A tryptophan on one strand of the target marked the binding site, in a patch it shared with prolines and other nonpolar side chains. The target was an ASCH domain-containing protein from Bacillaceae, and the binder was a helical miniprotein of 66 residues. Every structure and binding effect described here was computed rather than observed.

Target: MDFDKQQWPAKFDINKLVTIPEDIEKIIQGDKTAVRRNDRYADPGDKLELDGHTVIVENVYPQKLRDISDVDARQEGYNSLKEYKQGITSIHGEEVWDSDLIVWSHILHTVQKG

Starting binder: SELTEAEAEELVKEAVEKRRKEMGGKITSASAQSVLFKLKHMPKAKTKEQAIKALKKILLAYIIFQ

Structure prediction before any mutation:
């Protein structure tokens, strides 16, 4: 939370923020409202289209892996932090979770149409 | 446990190649800025082994979070 925004790295292409079909569907259905990537893909207010739905980026912030919580994991569409870690750490990498390593959290809002 | 230099080198090669494919065969200044930002907020390495461990964590995060 106390990261110097003036030193934030340049943005990547927002159209590559969400590419996995299962994640796209969860976002559209409202089951997933956050996407964590290694890089920053957006600023607050940026928009993208997912399968004909407009998705607004509500917030973007760097986050240490050890600070990721159950609330964060539920935003990613998992039932708990434990399930989140197990779901994305398949073969390697359990030791990264207790670390100062930063990922970029993108909070999303899917515009509902009528 | 701890990575050997050979194991660390192989993980670096895997992560670099995966990232290169995602970026259309180029490493950009945005990619370099991203890695430097992560290193800046990790504990400073005082030994070669600590530096290798820090780089291993960055590479594993690229595998996990893409």
């Amino acid at each position: 939370m106390d990261f110097d925004k003036q030193q934030w790295p340049a943005k990547f292409d927002i159209n590559k923020l969400v590419t996995i079909p299962e994640d796209i569907e969860k976002i559209i259905q409202g089951d997933k409202t956050a996407v964590r990537r290694n890089d920053r893909y957006a600023d607050p207010g940026d928009k993208l289209e997912l399968d004909g739905h407009t998705v607004i980026v509500e917030n973007v912030y760097p986050q240490k892996l050890r600070d990721i919580s159950d609330v964060d994991a539920r935003q990613e569409g998992y039932n708990s932090l434990k399930e989140y870690k197990q779901g994305i750490t398949s073969i390697h990498g359990e030791e990264v979770w207790d670390s100062d390593l930063i990922v970029w959290s993108h909070i999303l809002h899917t515009v509902q149409k009528g | 446990s701890e990575l050997t230099e050979a194991e660390a080198e192989e993980l670096v090669k895997e992560a670099v190649e995966k990232r290169r494919k995602e970026m259309g065969g180029k490493i950009t200044s945005a990619s370099a800025q991203s890695v430097l930002f992560k290193l800046k907020h990790m504990p400073k390495a005082k030994t070669k082994e600590q530096a290798i461990k820090a780089l291993k964590k960055i590479l594993l995060a690229y595998i996990i979070f893409q």

That tryptophan was the target's W104, and F37 on the binder's second helix rested against it. The binder's S34 and Y62 hydrogen-bonded to target D39, while its F65, just past the third helix, lay against target L65, I88, W97 and V103. All substitutions were made in the binder.

## Round 1

We began on the second helix with S to N at position 34 and F to W at position 37. The serine had bonded to target N38 and D39, and the phenylalanine had covered the W104 patch. Introduced into the starting design, the pair produced a loss in predicted binding and was dropped.

Both new residues kept similar partners, but binder Q33 lost hold of target P9 and A10. Perhaps the larger side chains disturbed their neighbor.

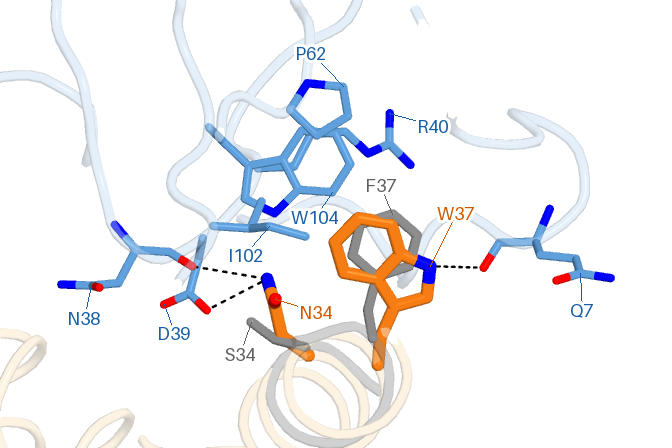
Binder F to W at 37 and S to N at 34 (old gray, new orange), with target N38, D39 and W104 (blue). These views use one predicted model apiece and draw its polar contacts as dashes; a bond that most other predictions lack is treated as absent in the text.

## Round 2

Next came F to L at position 37 and H to F at position 41, whose histidine had touched target F3 and I102. Under these substitutions, predicted affinity went down, and the starting design stayed.

Leucine missed target Q7, W8 and P62, which F37 had reached, so it may have been too small for the patch.

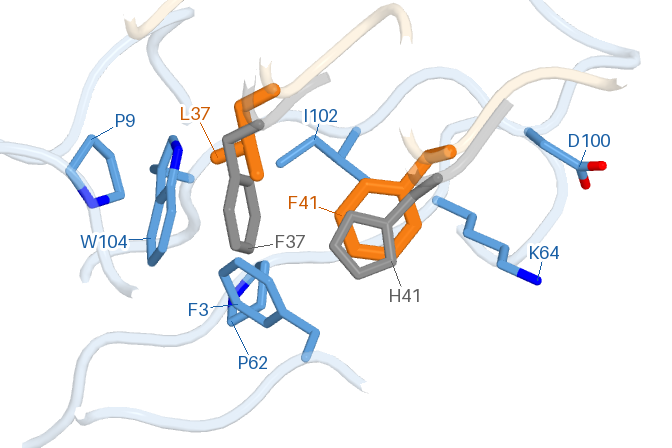
F to L at 37 and H to F at 41, with target F3, P9, I102 and W104.

## Round 3

This round paired Q to S at position 33 with I to S at position 63, on the third helix. The glutamine had touched target P9 and bonded to the A10 backbone, while the isoleucine had no lasting partner. The variant showed improved predicted binding and became the best design so far.

S33 only grazed target P9, but binder S29 picked up target F12 and D39. Either substitution could have been responsible.

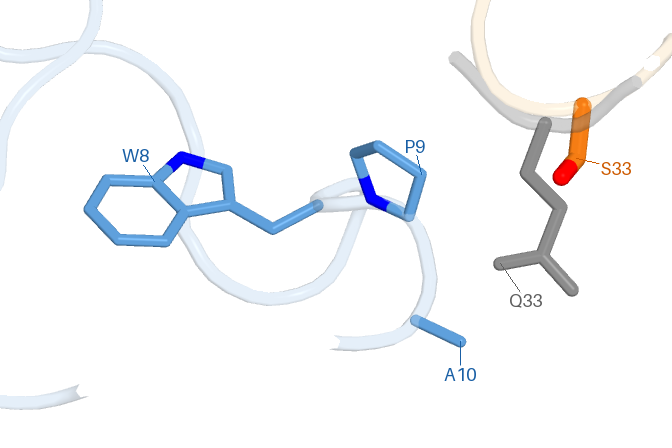
Q to S at 33, beside target W8, P9 and A10.

## Round 4

S to Q at position 33, at the edge of target P9, came with H to F at position 41, beside target F3 and I102. Introduced into the best design so far, they produced no net change in modelled binding and were not kept.

Glutamine recovered its bond to target A10, and F41 met target M1, P62 and I102. Binder S29 lost its contacts, possibly offsetting those gains.

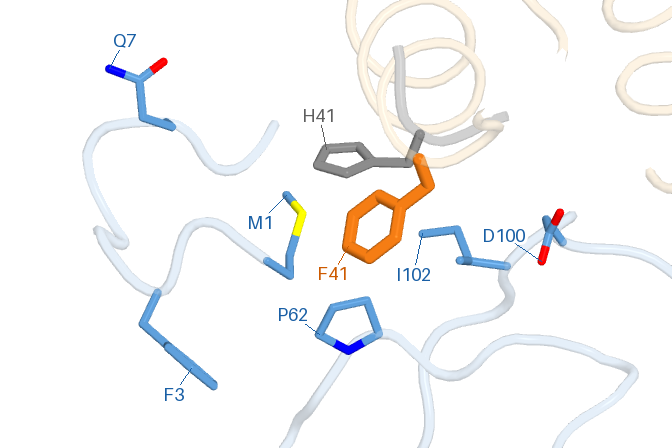
H to F at 41, among target M1, F3, P62 and I102.

## Round 5

Then came T to E at position 28, a loop residue without a steady partner, and S to E at position 33, which had grazed target P9. Under this pair, predicted affinity went up, and both were carried forward.

E28 formed a salt bridge with target R37, while E33 lay against target P9 and bonded to the A10 backbone. Charge pairing and the longer reach may both have helped.

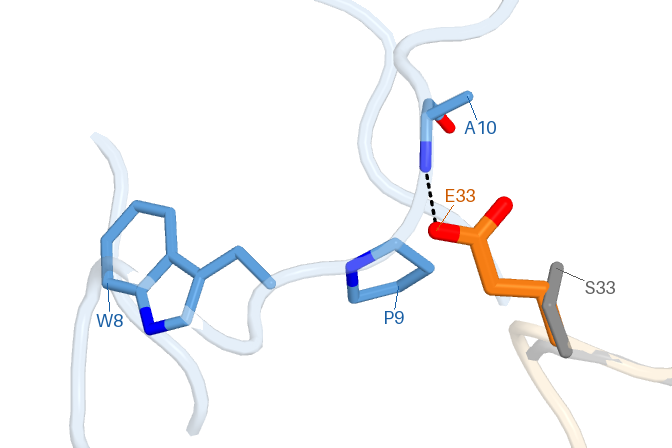
S to E at 33, beside target W8, P9 and A10.

## Round 6

This round combined A to K at position 30, S to N at position 34, F to W at position 37 and K to E at position 57. A30 had no steady contact by then. S34 had touched target P9 and D39, F37 the W104 patch, and K57 target L101. The variant showed improved computed binding and became the best design so far.

K30 reached the target's K11 backbone and F12. N34 hydrogen-bonded to target D39, W104 and the N38 backbone, suiting an amide that both donates and accepts. W37 covered the patch, and E57 largely left target L101. The same substitutions at 34 and 37 had lost in round 1, so their value probably depended on the surrounding residues, or the other changes outweighed them.

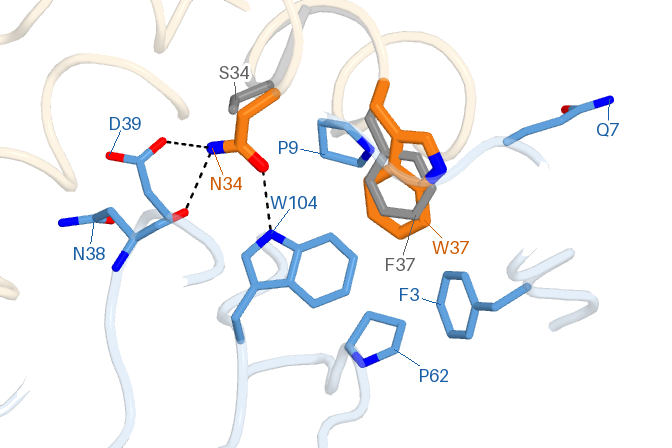
F to W at 37 and S to N at 34, with target P9, N38, D39 and W104.

## Round 7

Here we had N to S at position 34, W to L at position 37, H to K at position 41 and Y to F at position 62. N34 and Y62 had bonded to target D39, W37 had covered the patch, and H41 had touched target M1 and F3. Together they produced a large loss in predicted binding and were discarded.

No reliable bound arrangement emerged. Stripping hydrogen-bonding groups and aromatic surface at once may have been too much.

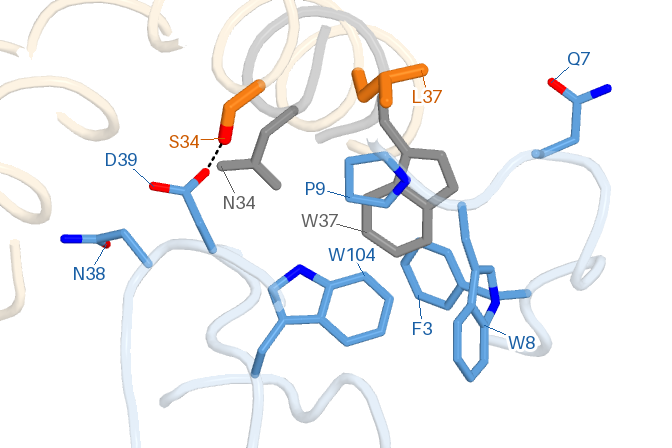
W to L at 37 and N to S at 34, with target P9, D39 and W104.

## Round 8

N to R at position 34 replaced the amide bonded to target N38, D39 and W104, and H to K at position 41 replaced the ring on target M1 and F3. Under these substitutions, expected affinity fell sharply, and neither was kept.

R34 made a salt bridge with target D39 but gave up N38 and W104, and binder K30 and S31 lost their contacts. Arginine may have been too long, though K41 could share the blame.

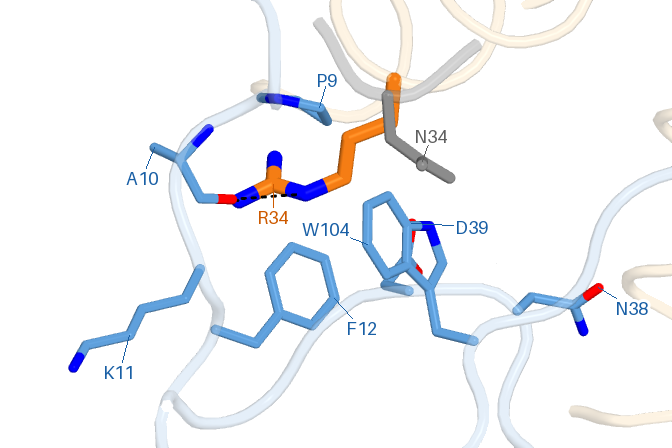
N to R at 34, among target P9, A10, F12 and D39.

## Round 9

Next were E to L at position 2, K to G at position 30, W to F at position 37 and E to K at position 57. E2 had no partner, K30 had held target K11 and F12, W37 had covered the patch, and E57 had brushed target L101. The variant showed reduced predicted binding and was set aside.

F37 still spanned the patch and K57 regained target L101, but G30 scarcely reached target F12. Glycine's missing side chain and tendency to loosen helices offered one plausible explanation.

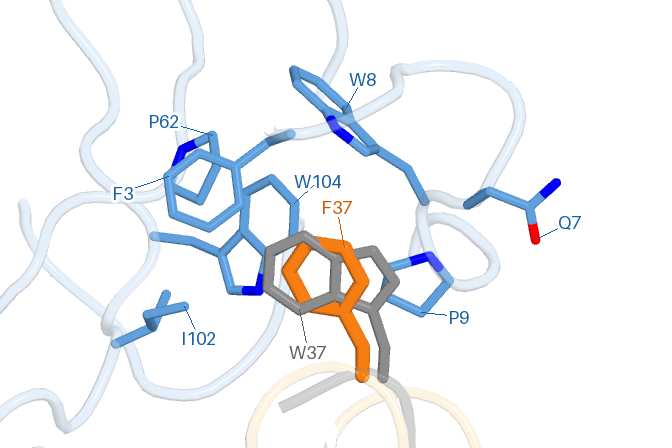
W to F at 37, with target F3, P9, P62 and W104.

## Round 10

K to H at position 30, facing target K11 and F12, came with I to L at position 58, against target L101. Introduced into the best design so far, they produced a loss in modelled binding and were dropped.

Both kept their packing, but H30 lacked the bond to the target's K11 backbone, perhaps for want of reach. Binder F65 also traded target W97 for R36, R37 and N38.

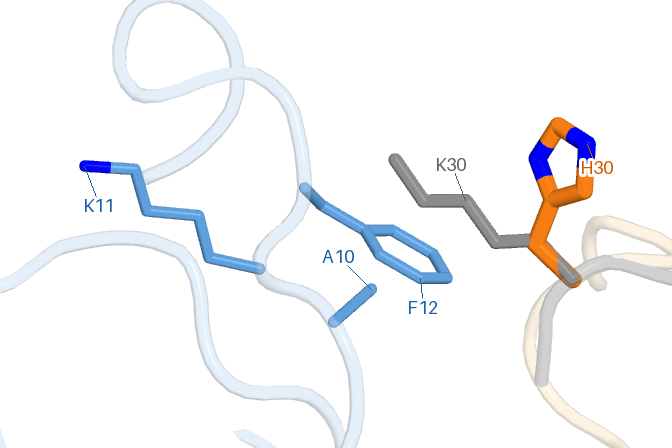
K to H at 30, beside target A10, K11 and F12.

## Round 11

This round made E to L at position 28, by then resting on target F12, and E to Q at position 33, on target P9 and A10. Under the pair, predicted affinity dropped steeply, so both glutamates stayed.

Q33 kept the same contacts, L28 only skimmed target F12, and binder F65 lost its backbone bond to target N38. Those changes hardly explained so large a fall, and the lost negative charges may have mattered.

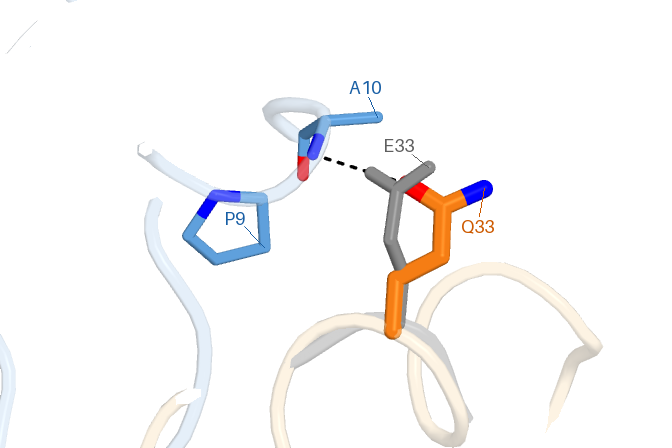
E to Q at 33, beside target P9 and A10.

## Round 12

Then came E to W at position 57, which had brushed target L101, and Q to D at position 66, whose backbone had bonded to target R37. The variant showed essentially unchanged predicted binding and was not adopted.

W57 met target E95, V96 and S99, and D66 formed a salt bridge with target R37. Binder F65, however, let go of target N38 and W97, which may have cancelled the benefit.

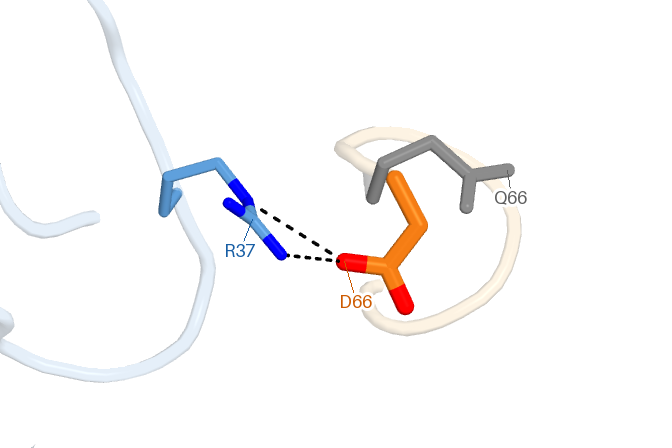
Q to D at 66, with target R37.

## Round 13

E to D at position 28, on target F12, was paired with W to I at position 37, on the W104 patch. Introducing them produced a large loss in computed binding, and both were discarded.

D28 still touched target F12, but I37 retained only target F3 and P9, and binder E33 and N34 lost their bonds to the target backbone. A short, branched side chain probably could not replace the broad ring.

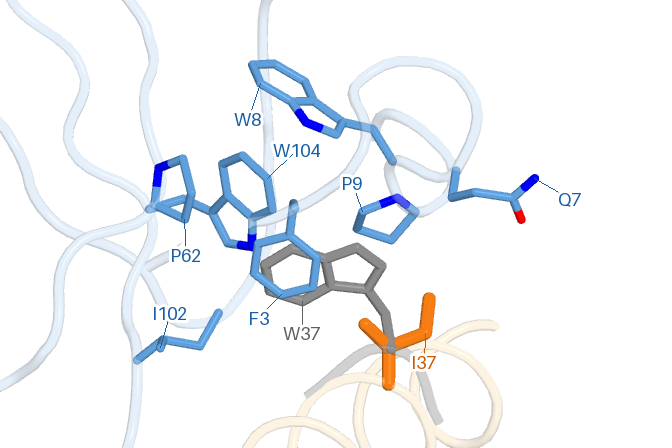
W to I at 37, with target F3, P9, I102 and W104.

## Round 14

The same residues, facing target F12 and the patch, now went from E to W at position 28 and W to Y at position 37. Under these substitutions, predicted affinity went down, and neither was retained.

W28 stayed on target F12, while Y37 missed target P62 and I102. Either the reduced coverage or the lost charge could have accounted for it.

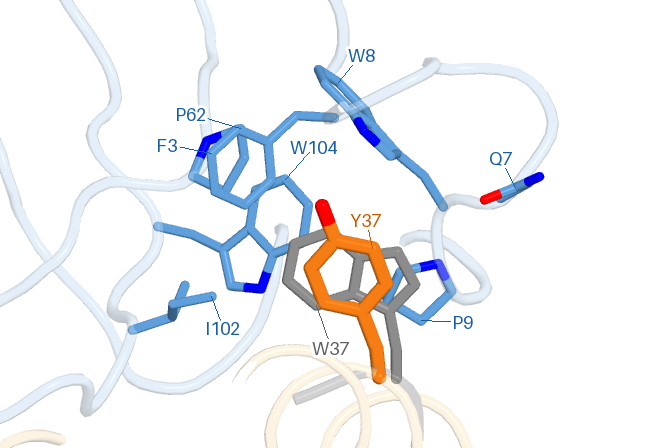
W to Y at 37, with target P9, P62, I102 and W104.

## Round 15

Next came S to K at position 31, which had bonded to target D39, and E to M at position 33, which had held target P9 and A10. The variant showed greatly reduced modelled binding and was dropped.

K31 touched target F12 and formed a salt bridge with D39, but M33 made no lasting contact, and binder E28 left target F12. The new ion pair apparently could not repay those losses.

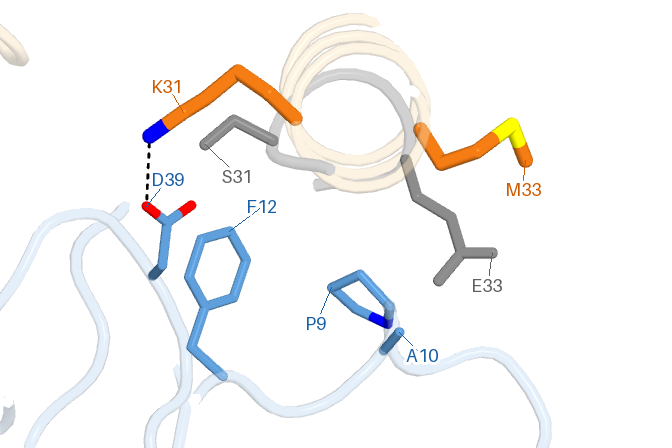
S to K at 31 and E to M at 33, with target P9, A10, F12 and D39.

## Round 16

I to L at position 27, in a loop, and K to A at position 53, on the third helix, replaced residues with no steady target contact. They produced no net change in predicted binding and were not kept.

Neither new residue engaged the target, which likely explained the result, although binder Q66 lost its bond to target R37.

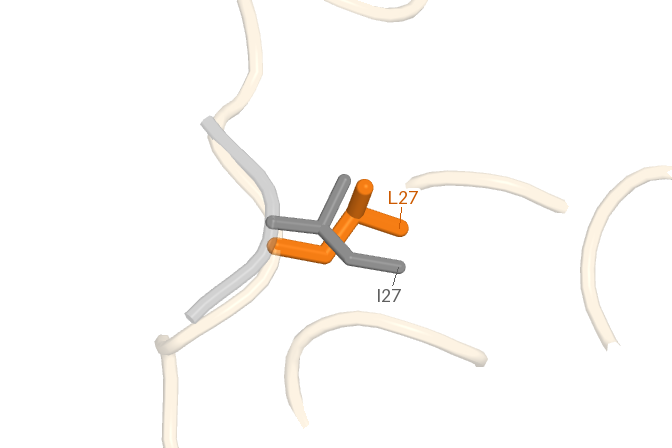
I to L at 27, with no target residue near enough to draw.

## Round 17

H to T at position 41, against target M1 and F3, came with P to H at position 43, a loop residue on target D100. Under this pair, expected affinity fell sharply, and both were rejected.

T41 touched target F3 and I102, H43 nearly lost target D100, and binder F65 left target W97. Losing the ring at 41 or proline's rigidity may have unsettled this end of the helix.

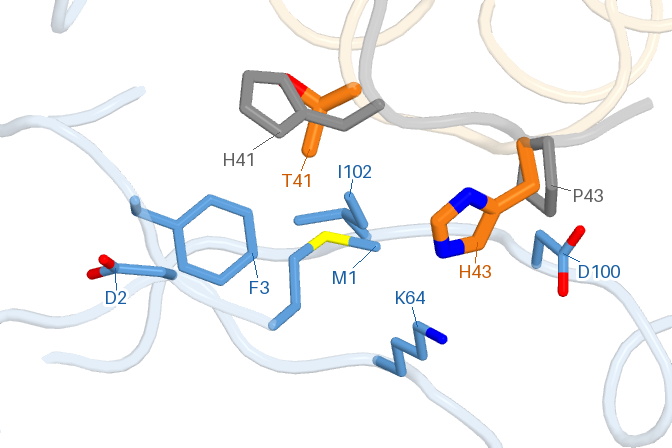
H to T at 41 and P to H at 43, with target M1, F3, D100 and I102.

## What the predictions favored

The best design overall came from round 6, with predicted binding far better than at the start. It carried E28, K30, E33, N34, W37, E57 and S63.

Final binder: SELTEAEAEELVKEAVEKRRKEMGGKIESKSAENVLWKLKHMPKAKTKEQAIKALKEILLAYSIFQ

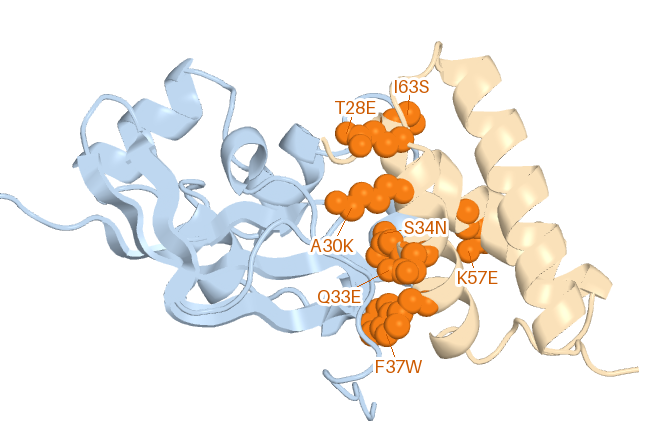
The final complex, with the target pale blue, the binder pale orange and the changed side chains as orange spheres.

Substitutions always came in groups, so preferences at single positions remained inferences. The binder's second helix carried most of the interface. There the predictions favored a broad aromatic at 37 for the target's W104 patch and a compact amide at 34 for target N38, D39 and W104. That pair did well alongside lysine at 30 and glutamates at 28 and 33, which lined the target loop from P9 to F12.

The favored design also kept hydroxyls at 31 and 62 for target D39, lysine at 38 for the target backbone, histidine at 41 and proline at 43. Nonpolar side chains at 58, 64 and 65 covered target L101, I88 and W97, though 64 and 65 were never varied.

The predictions went against variants with aliphatic residues at 37, long positive side chains at 31 or 34, lysine or threonine at 41, or replacements for E28, K30 or E33. They favored keeping the aromatic coverage and hydrogen bonds to the target backbone over trading those bonds for a new salt bridge.